The target is the hydroxyproline O-galactosyltransferase GALT6 of Arabidopsis thaliana: NIMELPCGLTLGSHITVVGKPRAAHSEKDPKISMLKEGDEAVKVSQFKLELQGLKAVEGEEPPRILHLNPRLKGDWSGKPVIEQNTCYRMQWGSAQRCEGWRSRDDEETVDGQVKCEKWARDDSITSKEEESSKAASWWLSRLIGRSKKVTVEWPFPFTVDKLFVLTLSAGLEGYHVSVDGKHVTSFPYRTGFTLEDATGLTINGDIDVHSVFAG

The starting binder is a nanobody: QLQLQESGPGLVKPSETLSLTCTVSGGSISSGYSYWGWIRQPPGKGLEWIGHIDYSGSTYYNPSLENRVTISVDTSKNQFSLKLSSVTAADTAVYYCARGRYDSWNEVLFDYRGQGTLVTVSS

The predicted pose of the binder on its target:
């Protein structure tokens, strides 16, 4: 573990990670990619931050109460994503994938936060919802003459070779992840894990970790 | 929608071969990037990885069992199987078949698992 948590976590705890993602490297048959048959390597840059819990049985791996997996390059979608999950007794739970679209309006929030925030993607913003908003925007344009649509693009939260400050906090309903002061994702607590059961934090993959501290 | 179901005898005599089959439904066993494995849980103990076979046909076995284990695939039946030879009472366990995908951290972890079947080794 990069940090031990001898008393676990409590409501309102937070952990801060300062790190720098590494450049992509060639990797054959990575889990996160859909490779063509044959040998073509895929460029991969990803890391995982995992909150570990108490072993169910001596000799087993500790459960991963939270598996946070930013994928800067190499995901099967061809886009940067952040995936979150639990792993207990060699089995993954249901993954939560943040793909750059904000969580749907009909999804439950976690402590009033959406599960996945929006960030800039390769494709332009064009949708049927934008067509509906265009009707409202159309009358505004007529009212004030000509207006320019100002789009503030927030990039994927992690950039190769750029330092980031990630804060993981424990809320009432789940974990909240912010990067450089902006909310990115929230992950609801899953049945069978308590905050006091957290034993440590690990960070692995294509990342240089500069510091980790609790507040 | 992917489902895995174990089948085979629930009672095996000592020194004989334990043989189980896992039938896969809701997906194809020959689709790429997956591996198909067996795990077991002896009474009062934790889960133990037995082995797996990947999409290329390569097999990987727990070193503590490797001289007794054979895992094979029958793509025509969408099934994979386990044979564990020369069993003793220590091989009594609930056996699970499972599906996983490789990751770059060299971990054997599964995203689907069968319901499990108890195999008792007894005279």
């Amino acid at each position: 573990n990069i940090m031990e948590l001898p008393c676990g976590l409590t409501l309102g705890s937070h952990i801060t990670v300062v790190g720098k993602p590494r450049a992509a490297h060639s990797e054959k048959d990575p889990k996160i990619s859909m490779l063509k048959e044959g040998d073509e390597a895929v460029k991969v840059s990803q890391f995982k931050l995992e909150l570990q819990g108490l072993k169910a049985v001596e000799g087993e791996e500790p459960p991963r109460i939270l598996h946070l997996n930013p994928r800067l390059k190499g995901d099967w979608s061809g886009k940067p994503v952040i995936e979150q999950n639990t792993c207990y007794r060699m089995q993954w739970g249901s993954a939560q994938r943040c793909e750059g679209w904000r969580s749907r309006d009909d999804e439950e929030t976690v402590d009033g936060q959406v599960k996945c925030e929006k960030w800039a993607r390769d494709d332009s913003i064009t949708s049927k919802e934008e067509e509906s908003s265009k009707a409202a925007s159309w009358w505004l344009s007529r009212l004030i003459g000509r207006s320019k649509k100002v789009t503030v693009e927030w990039p994927f939260p992690f950039t190769v070779d750029k330092l980031f400050v990630l804060t993981l906090s424990a809320g009432l309903e789940g974990y909240h992840v912010s990067v450089d002061g902006k909310h990115v994702t929230s992950f609801p607590y899953r049945t069978g894990f308590t905050l006091e059961d957290a034993t440590g934090l690990t960070i692995n993959g294509d990342i240089d970790v500069h510091s980790v501290f609790a507040g | 929608q992917l489902q895995l179901q174990e089948s085979g005898p629930g009672l095996v005599k000592p020194s004989e071969t334990l043989s189980l089959t896992c039938t896969v439904s809701g997906g194809s066993i020959s689709s790429g990037y997956s591996y198909w494995g067996w795990i077991r849980q002896p009474p009062g103990k934790g889960l133990e990885w037995i082995g797996h076979i990947d999409y290329s046909g390569s097999t990987y076995y727990n070193p503590s069992l490797e001289n007794r284990v054979t895992i094979s695939v029958d793509t025509s039946k969408n099934q994979f199987s386990l044979k564990l030879s020369s069993v003793t009472a220590a091989d009594t366990a609930v056996y699970y078949c499972a599906r996983g995908r490789y990751d770059s951290w060299n971990e054997v972890l599964f995203d689907y698992r069968g319901q499990g079947t108890l195999v008792t080794v007894s005279s």

Residues are numbered sequentially along each chain, not by an antibody scheme. All structures here are computed, and each effect on binding reflects a model's rating of the interface, not a measurement.

The site combines target strands and loops with a helical patch around Met34. From the binder's CDR3 loop, Trp105 lies against target Gln46, Phe47, Lys48 and Gly205, while Glu107 forms salt bridges with target Lys48 and Arg64. Binder Leu109 and Phe110, with framework residues Ile39 and Trp49, gather around target Met90.

## Step 1: CDR1 and position 58

The swaps p.Tyr33Gly/p.Ser34Tyr/p.Ser58Tyr are predicted to diminish binding sharply. In the starting design, which remains the baseline, binder Tyr33 rests against target Met34 and Leu35 and hydrogen-bonds to the Lys36 backbone. Neither replaced serine has a stable partner. The variant cannot be placed reliably on the target, so there are no new contacts to explain the loss.

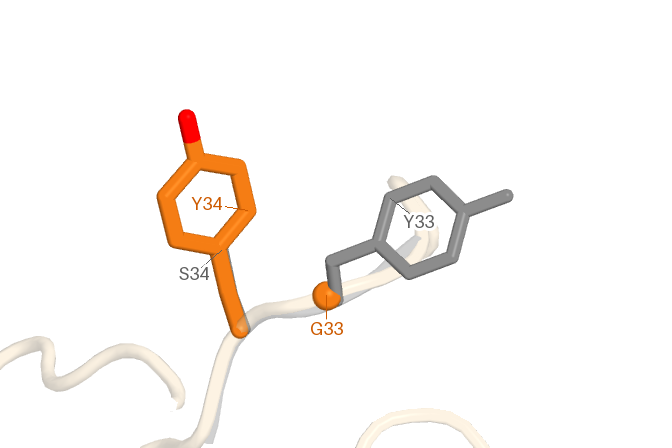
The swaps p.Tyr33Gly/p.Ser34Tyr are overlaid with old side chains in gray and new in orange, and no target residue (otherwise blue) is near enough to draw. The close-ups each come from a single predicted structure, whose polar contacts are dashed; the text goes by what most predictions agree on, which may be fewer bonds.

## Step 2: CDR1 and position 103

With p.Tyr33Gly/p.Ser34Tyr/p.Asp103Gln, predicted affinity is lower. Binder Gly33 only grazes target Met34, and binder Phe110 loses its packing against target Met90. Binder Gln103 makes backbone hydrogen bonds with target Lys31 and Arg71, where the aspartate merely brushed Lys31. These gains apparently do not offset the lost packing.

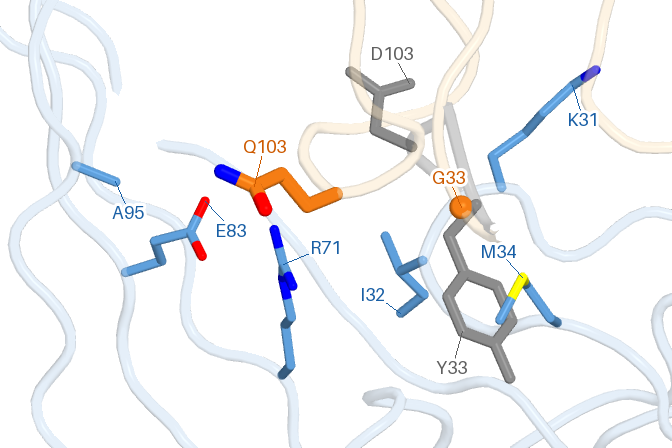
An overlay shows p.Tyr33Gly/p.Asp103Gln with target Lys31, Ile32, Met34 and Arg71.

## Step 3: CDR1 and position 100

Computed binding is essentially unchanged by p.Tyr33Gly/p.Ser34Tyr/p.Gly100Thr, and the baseline stays. Binder Tyr34 and Thr100 find no lasting partner. Target Gln91 gains packing from binder Phe110 but loses its hydrogen bond to binder Arg113, and binder Ile39 leaves target Met90. Since the CDR1 swaps are tolerated here, the earlier losses may owe more to positions 58 and 103.

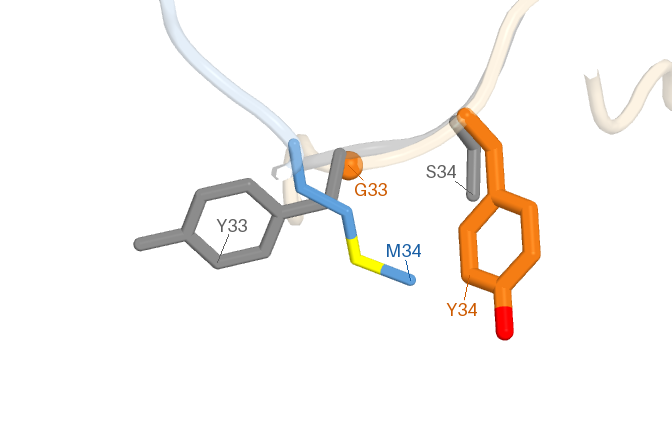
An overlay shows p.Tyr33Gly/p.Ser34Tyr beside target Met34.

## Step 4: Positions 32 to 34

The variant p.Gly32Ser/p.Tyr33Thr/p.Ser34Tyr scores above the starting design and becomes the baseline. Binder Thr33 keeps only a faint touch on target Met34, while binder Ser32 and Tyr34, like their predecessors, make no consistent contact. The contacts do not explain the gain, although an effect on loop shape is possible.

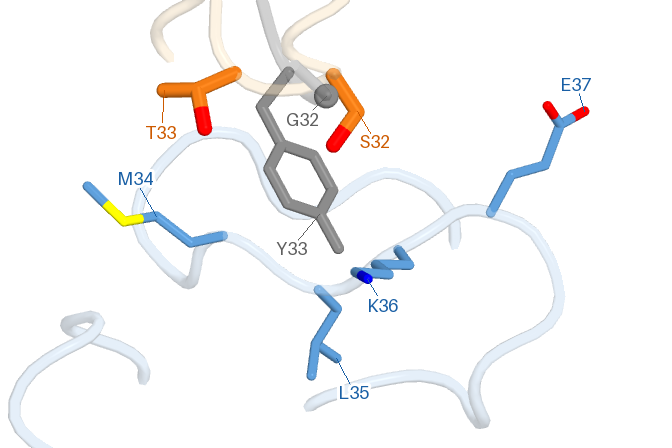
The swaps p.Gly32Ser/p.Tyr33Thr appear with target Met34, Leu35, Lys36 and Glu37.

## Step 5: CDR1 and position 101

Computed binding goes down with p.Ser32Gly/p.Thr33Gly/p.Arg101Trp. Binder Arg101 only skimmed target Trp76, whereas the tryptophan settles against target Met34, which binder residue 33 no longer reaches. The added hydrophobic contact may be outweighed by a more flexible CDR1 or by removal of the arginine.

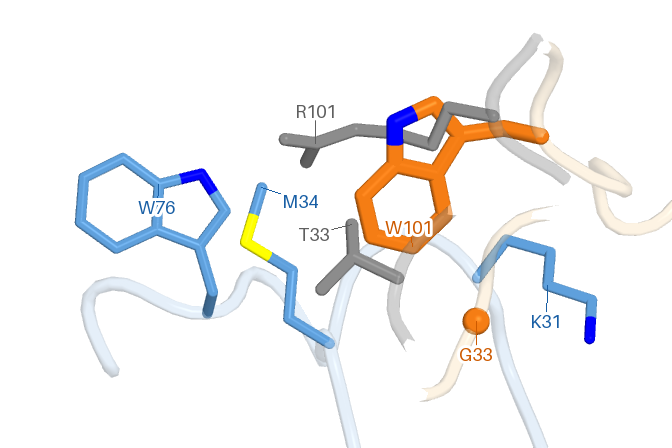
The swaps p.Thr33Gly/p.Arg101Trp appear with target Lys31, Met34 and Trp76.

## Step 6: CDR1 and alanine at 104

The combination p.Ser32Gly/p.Thr33Gly/p.Ser104Ala is predicted to boost binding slightly. Binder residue 104 trades a hydrogen bond to target Gln46 for nonpolar contact with target Ile32, while contacts at binder positions 32 and 33 are unchanged. This suggests, without proving, that a nonpolar group suits position 104. The new baseline carries Gly32, Gly33, Tyr34 and Ala104.

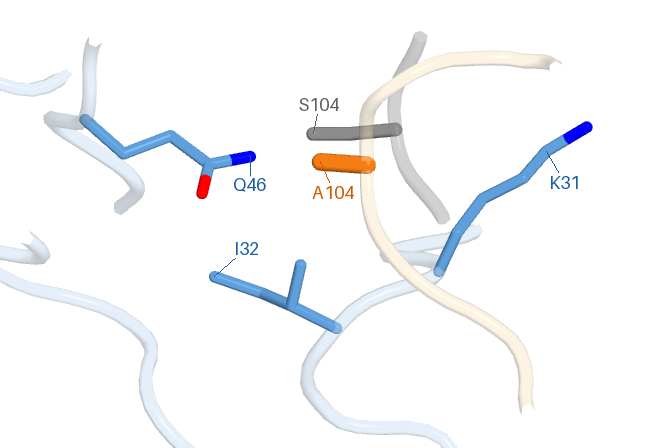
The swap p.Ser104Ala is shown with target Lys31, Ile32 and Gln46.

## Step 7: Positions 104 and 108

The pair p.Ala104Ser/p.Val108Lys scores below the baseline. Binder Ser104 gives up target Ile32 without recovering its hydrogen bond. Binder Lys108, like the valine, hardly reaches target Met90, but binder Phe110 loses its packing there, and binder Trp105 parts from target Asn204 and Gly205. A long, charged side chain may unsettle these neighboring aromatic residues.

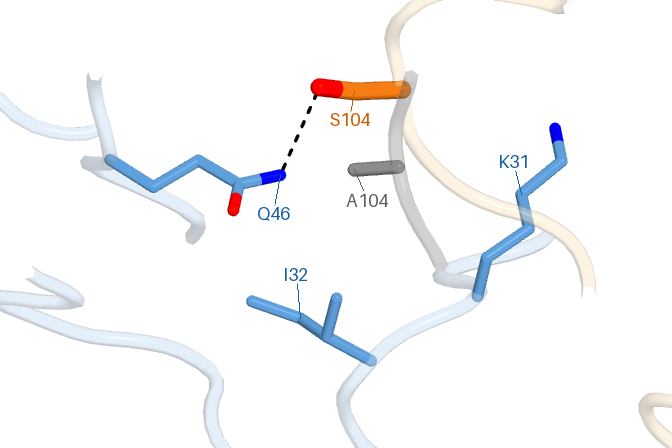
The swap p.Ala104Ser is shown with target Lys31, Ile32 and Gln46.

## Step 8: Positions 100 and 104

Predicted affinity is far lower for p.Gly100Gln/p.Ala104Ser. In the baseline, binder Ala104 meets target Ile32 and binder Gly100 has no regular partner; after the swaps, no dependable binding geometry emerges. This sequence differs from the step 3 variant only in having glutamine instead of threonine at 100, so the longer side chain probably disturbs the base of CDR3.

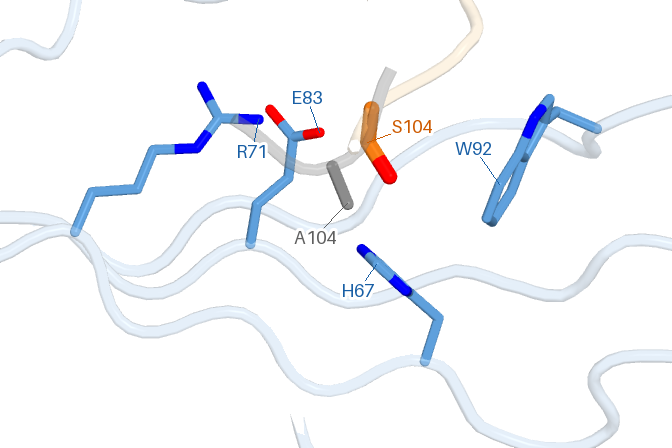
An overlay shows p.Ala104Ser with target His67, Arg71, Glu83 and Trp92.

## Step 9: Positions 104 and 107

With p.Ala104Ser/p.Glu107Asp, computed binding goes down steeply. Binder Glu107 bridged target Lys48 and Arg64, but aspartate, one methylene shorter, holds only Arg64. Binder Ser104 exchanges target Ile32 for the Gln46 hydrogen bond, binder Asp103 pairs with target Arg64, and binder Trp105 loses target Asn204. Since serine at 104 is tolerated in earlier designs, the shortened acid is the likelier cause.

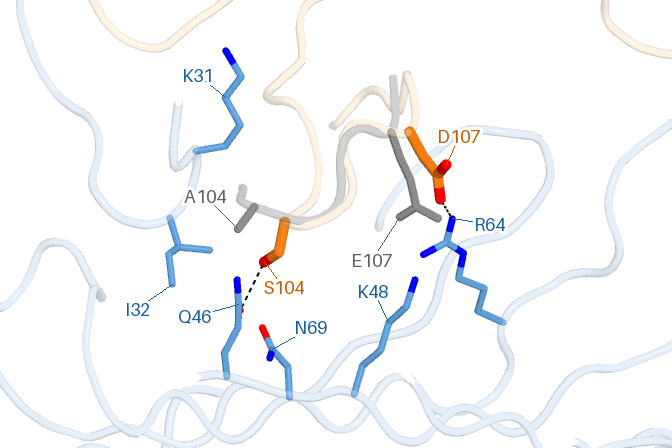
The swaps p.Ala104Ser/p.Glu107Asp appear with target Ile32, Gln46, Lys48 and Arg64.

## Step 10: CDR1 and leucine at 104

Predicted affinity is higher with p.Gly32Arg/p.Gly33His/p.Ala104Leu, and all three swaps enter the baseline. Where alanine met target Ile32, binder Leu104 fits against target Val44, Gln46 and Gly74 and makes a backbone hydrogen bond to Gln46. Binder Arg32, unlike the glycine, reaches the target, hydrogen-bonding to its Met34 backbone and lying along Glu37. Binder His33 has no stable partner, and binder Trp105 loses target Asn204.

Leucine plausibly fills a partly nonpolar recess, while arginine brings positive charge beside an acidic residue. Because they arrive together, neither can take sole credit.

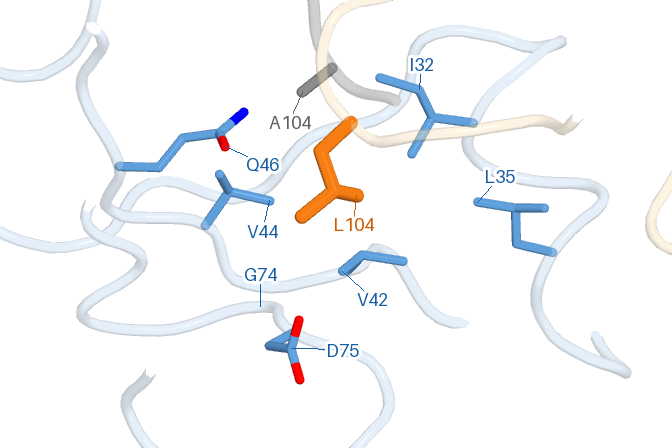
The swap p.Ala104Leu is shown with target Ile32, Val44, Gln46 and Gly74.

## Step 11: Position 103

On its own, p.Asp103Trp is predicted to diminish binding. Binder Asp103 lightly touched target Ile32 and Leu35, whereas tryptophan spreads over target Leu35, Arg71, Gly74 and Asp75. Other contacts appear too, but binder Leu104 loses target Val44 and its backbone bond to Gln46, and binder Trp49 leaves target Met90. The bulky ring seems to displace more valuable interactions than it adds.

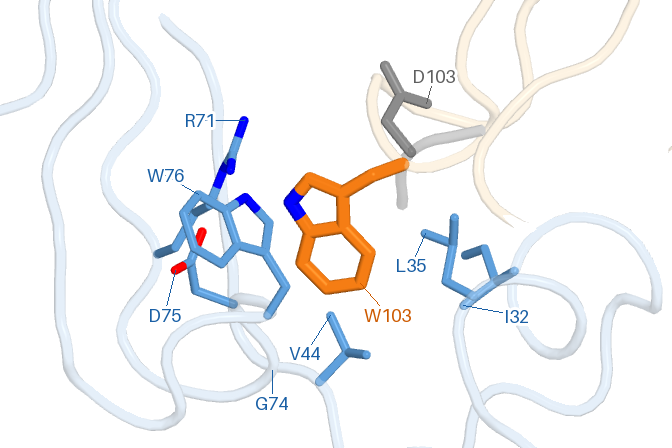
The swap p.Asp103Trp is shown with target Leu35, Arg71, Gly74 and Asp75.

## Step 12: CDR1 and glutamate at 104

The variant p.Arg32Gly/p.His33Gly/p.Leu104Glu scores far below the baseline. It removes the contacting side chains of binder Arg32 and Leu104, and its placement on the target becomes uncertain. The step 6 design, which does dock, differs only in having alanine at 104. That points to the glutamate, perhaps because burying a charge near target Ile32 and Val44 is costly.

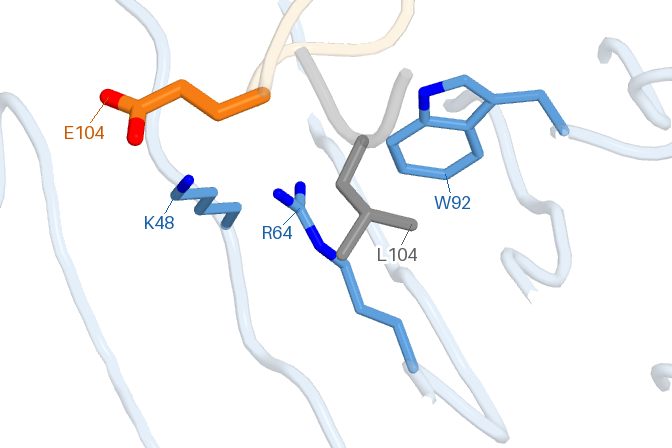
An overlay shows p.Leu104Glu with target Lys48, Arg64 and Trp92.

## Step 13: Positions 33 and 104

Computed binding goes down slightly with p.His33Ser/p.Leu104His. Binder Ser33 just brushes target Met34. Binder His104 keeps target Val44 but exchanges Gln46 and Gly74 for Glu27 and Ile32. Nearby, binder Trp105 and Asn106 lose hydrogen bonds to target Asn69 and Asp29, respectively. The ring may replace much of leucine's bulk while seating the loop less well.

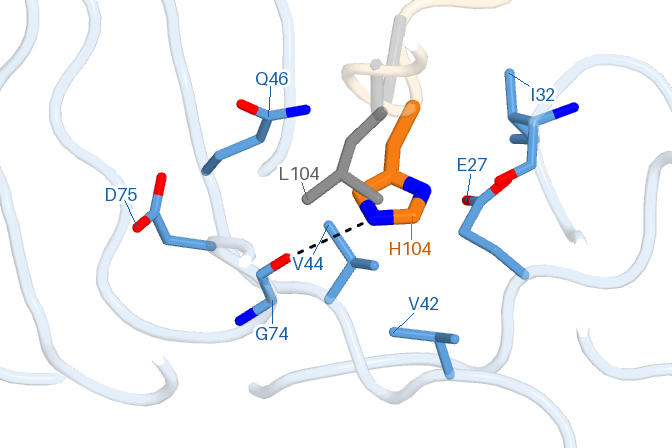
The swap p.Leu104His is shown with target Glu27, Ile32, Val44 and Gln46.

## Step 14: Positions 33, 104 and 108

For p.His33Ser/p.Leu104Asn/p.Val108Ile, predicted affinity is lower. Binder Asn104 leans on target Lys31 in place of leucine's partners, while binder Ser33 and Ile108 make only glancing contacts. Hydrogen bonds disappear between binder Trp105 and target Gln46 and Asn69, and between binder Gln41 and target Arg89. A polar amide probably suits the recess less than leucine does, though the isoleucine may also contribute.

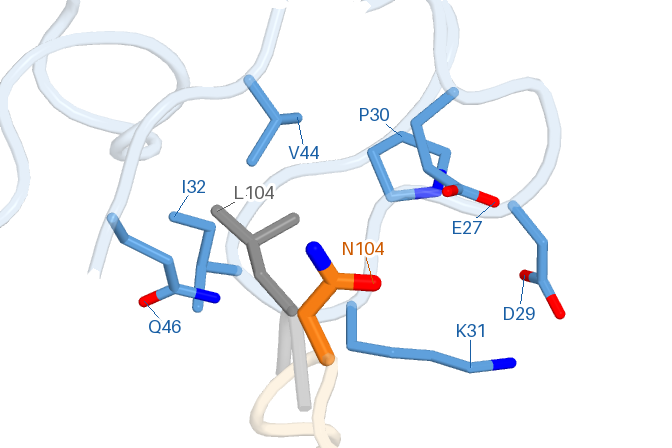
The swap p.Leu104Asn is shown with target Lys31, Ile32, Val44 and Gln46.

## The resulting design

The best design overall comes from step 10. It carries p.Gly32Arg/p.Tyr33His/p.Ser34Tyr/p.Ser104Leu relative to the start, and its predicted affinity is far higher, with a confidently modelled interface.

Its sequence is: QLQLQESGPGLVKPSETLSLTCTVSGGSISSRHYYWGWIRQPPGKGLEWIGHIDYSGSTYYNPSLENRVTISVDTSKNQFSLKLSSVTAADTAVYYCARGRYDLWNEVLFDYRGQGTLVTVSS

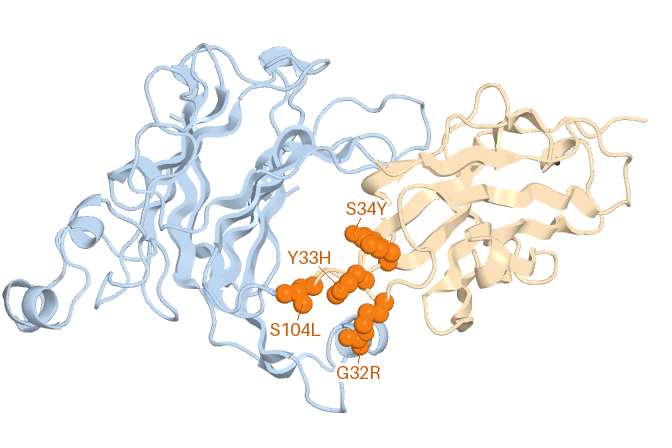
The whole complex is shown with the target pale blue, the binder pale orange and side chains that differ from the start as orange spheres.

Against GALT6, the predictions favor an interface carried by CDR3. Binder Trp105 supplies a large aromatic surface against target Gln46, Phe47 and Lys48, with hydrogen bonds to Gln46 and Asn69. Binder Ile39, Trp49, Leu109 and Phe110 give target Met90 hydrophobic surroundings, and Phe110 pairs its backbone with target Met90 and Trp92. These residues are never swapped, so their importance is inferred from contacts alone.

Among the varied binder positions, the predictions favor glutamate at 107, long enough to span target Lys48 and Arg64, and nonpolar leucine at 104 together with Arg32, His33 and Tyr34 in CDR1. They disfavor glutamate at 104, tryptophan at 103 and glutamine at 100. Designs with aspartate at 107, lysine at 108 or asparagine at 104 also score lower, though those swaps come with others. New contacts appear to be a poor bargain when they loosen the existing fit of CDR3.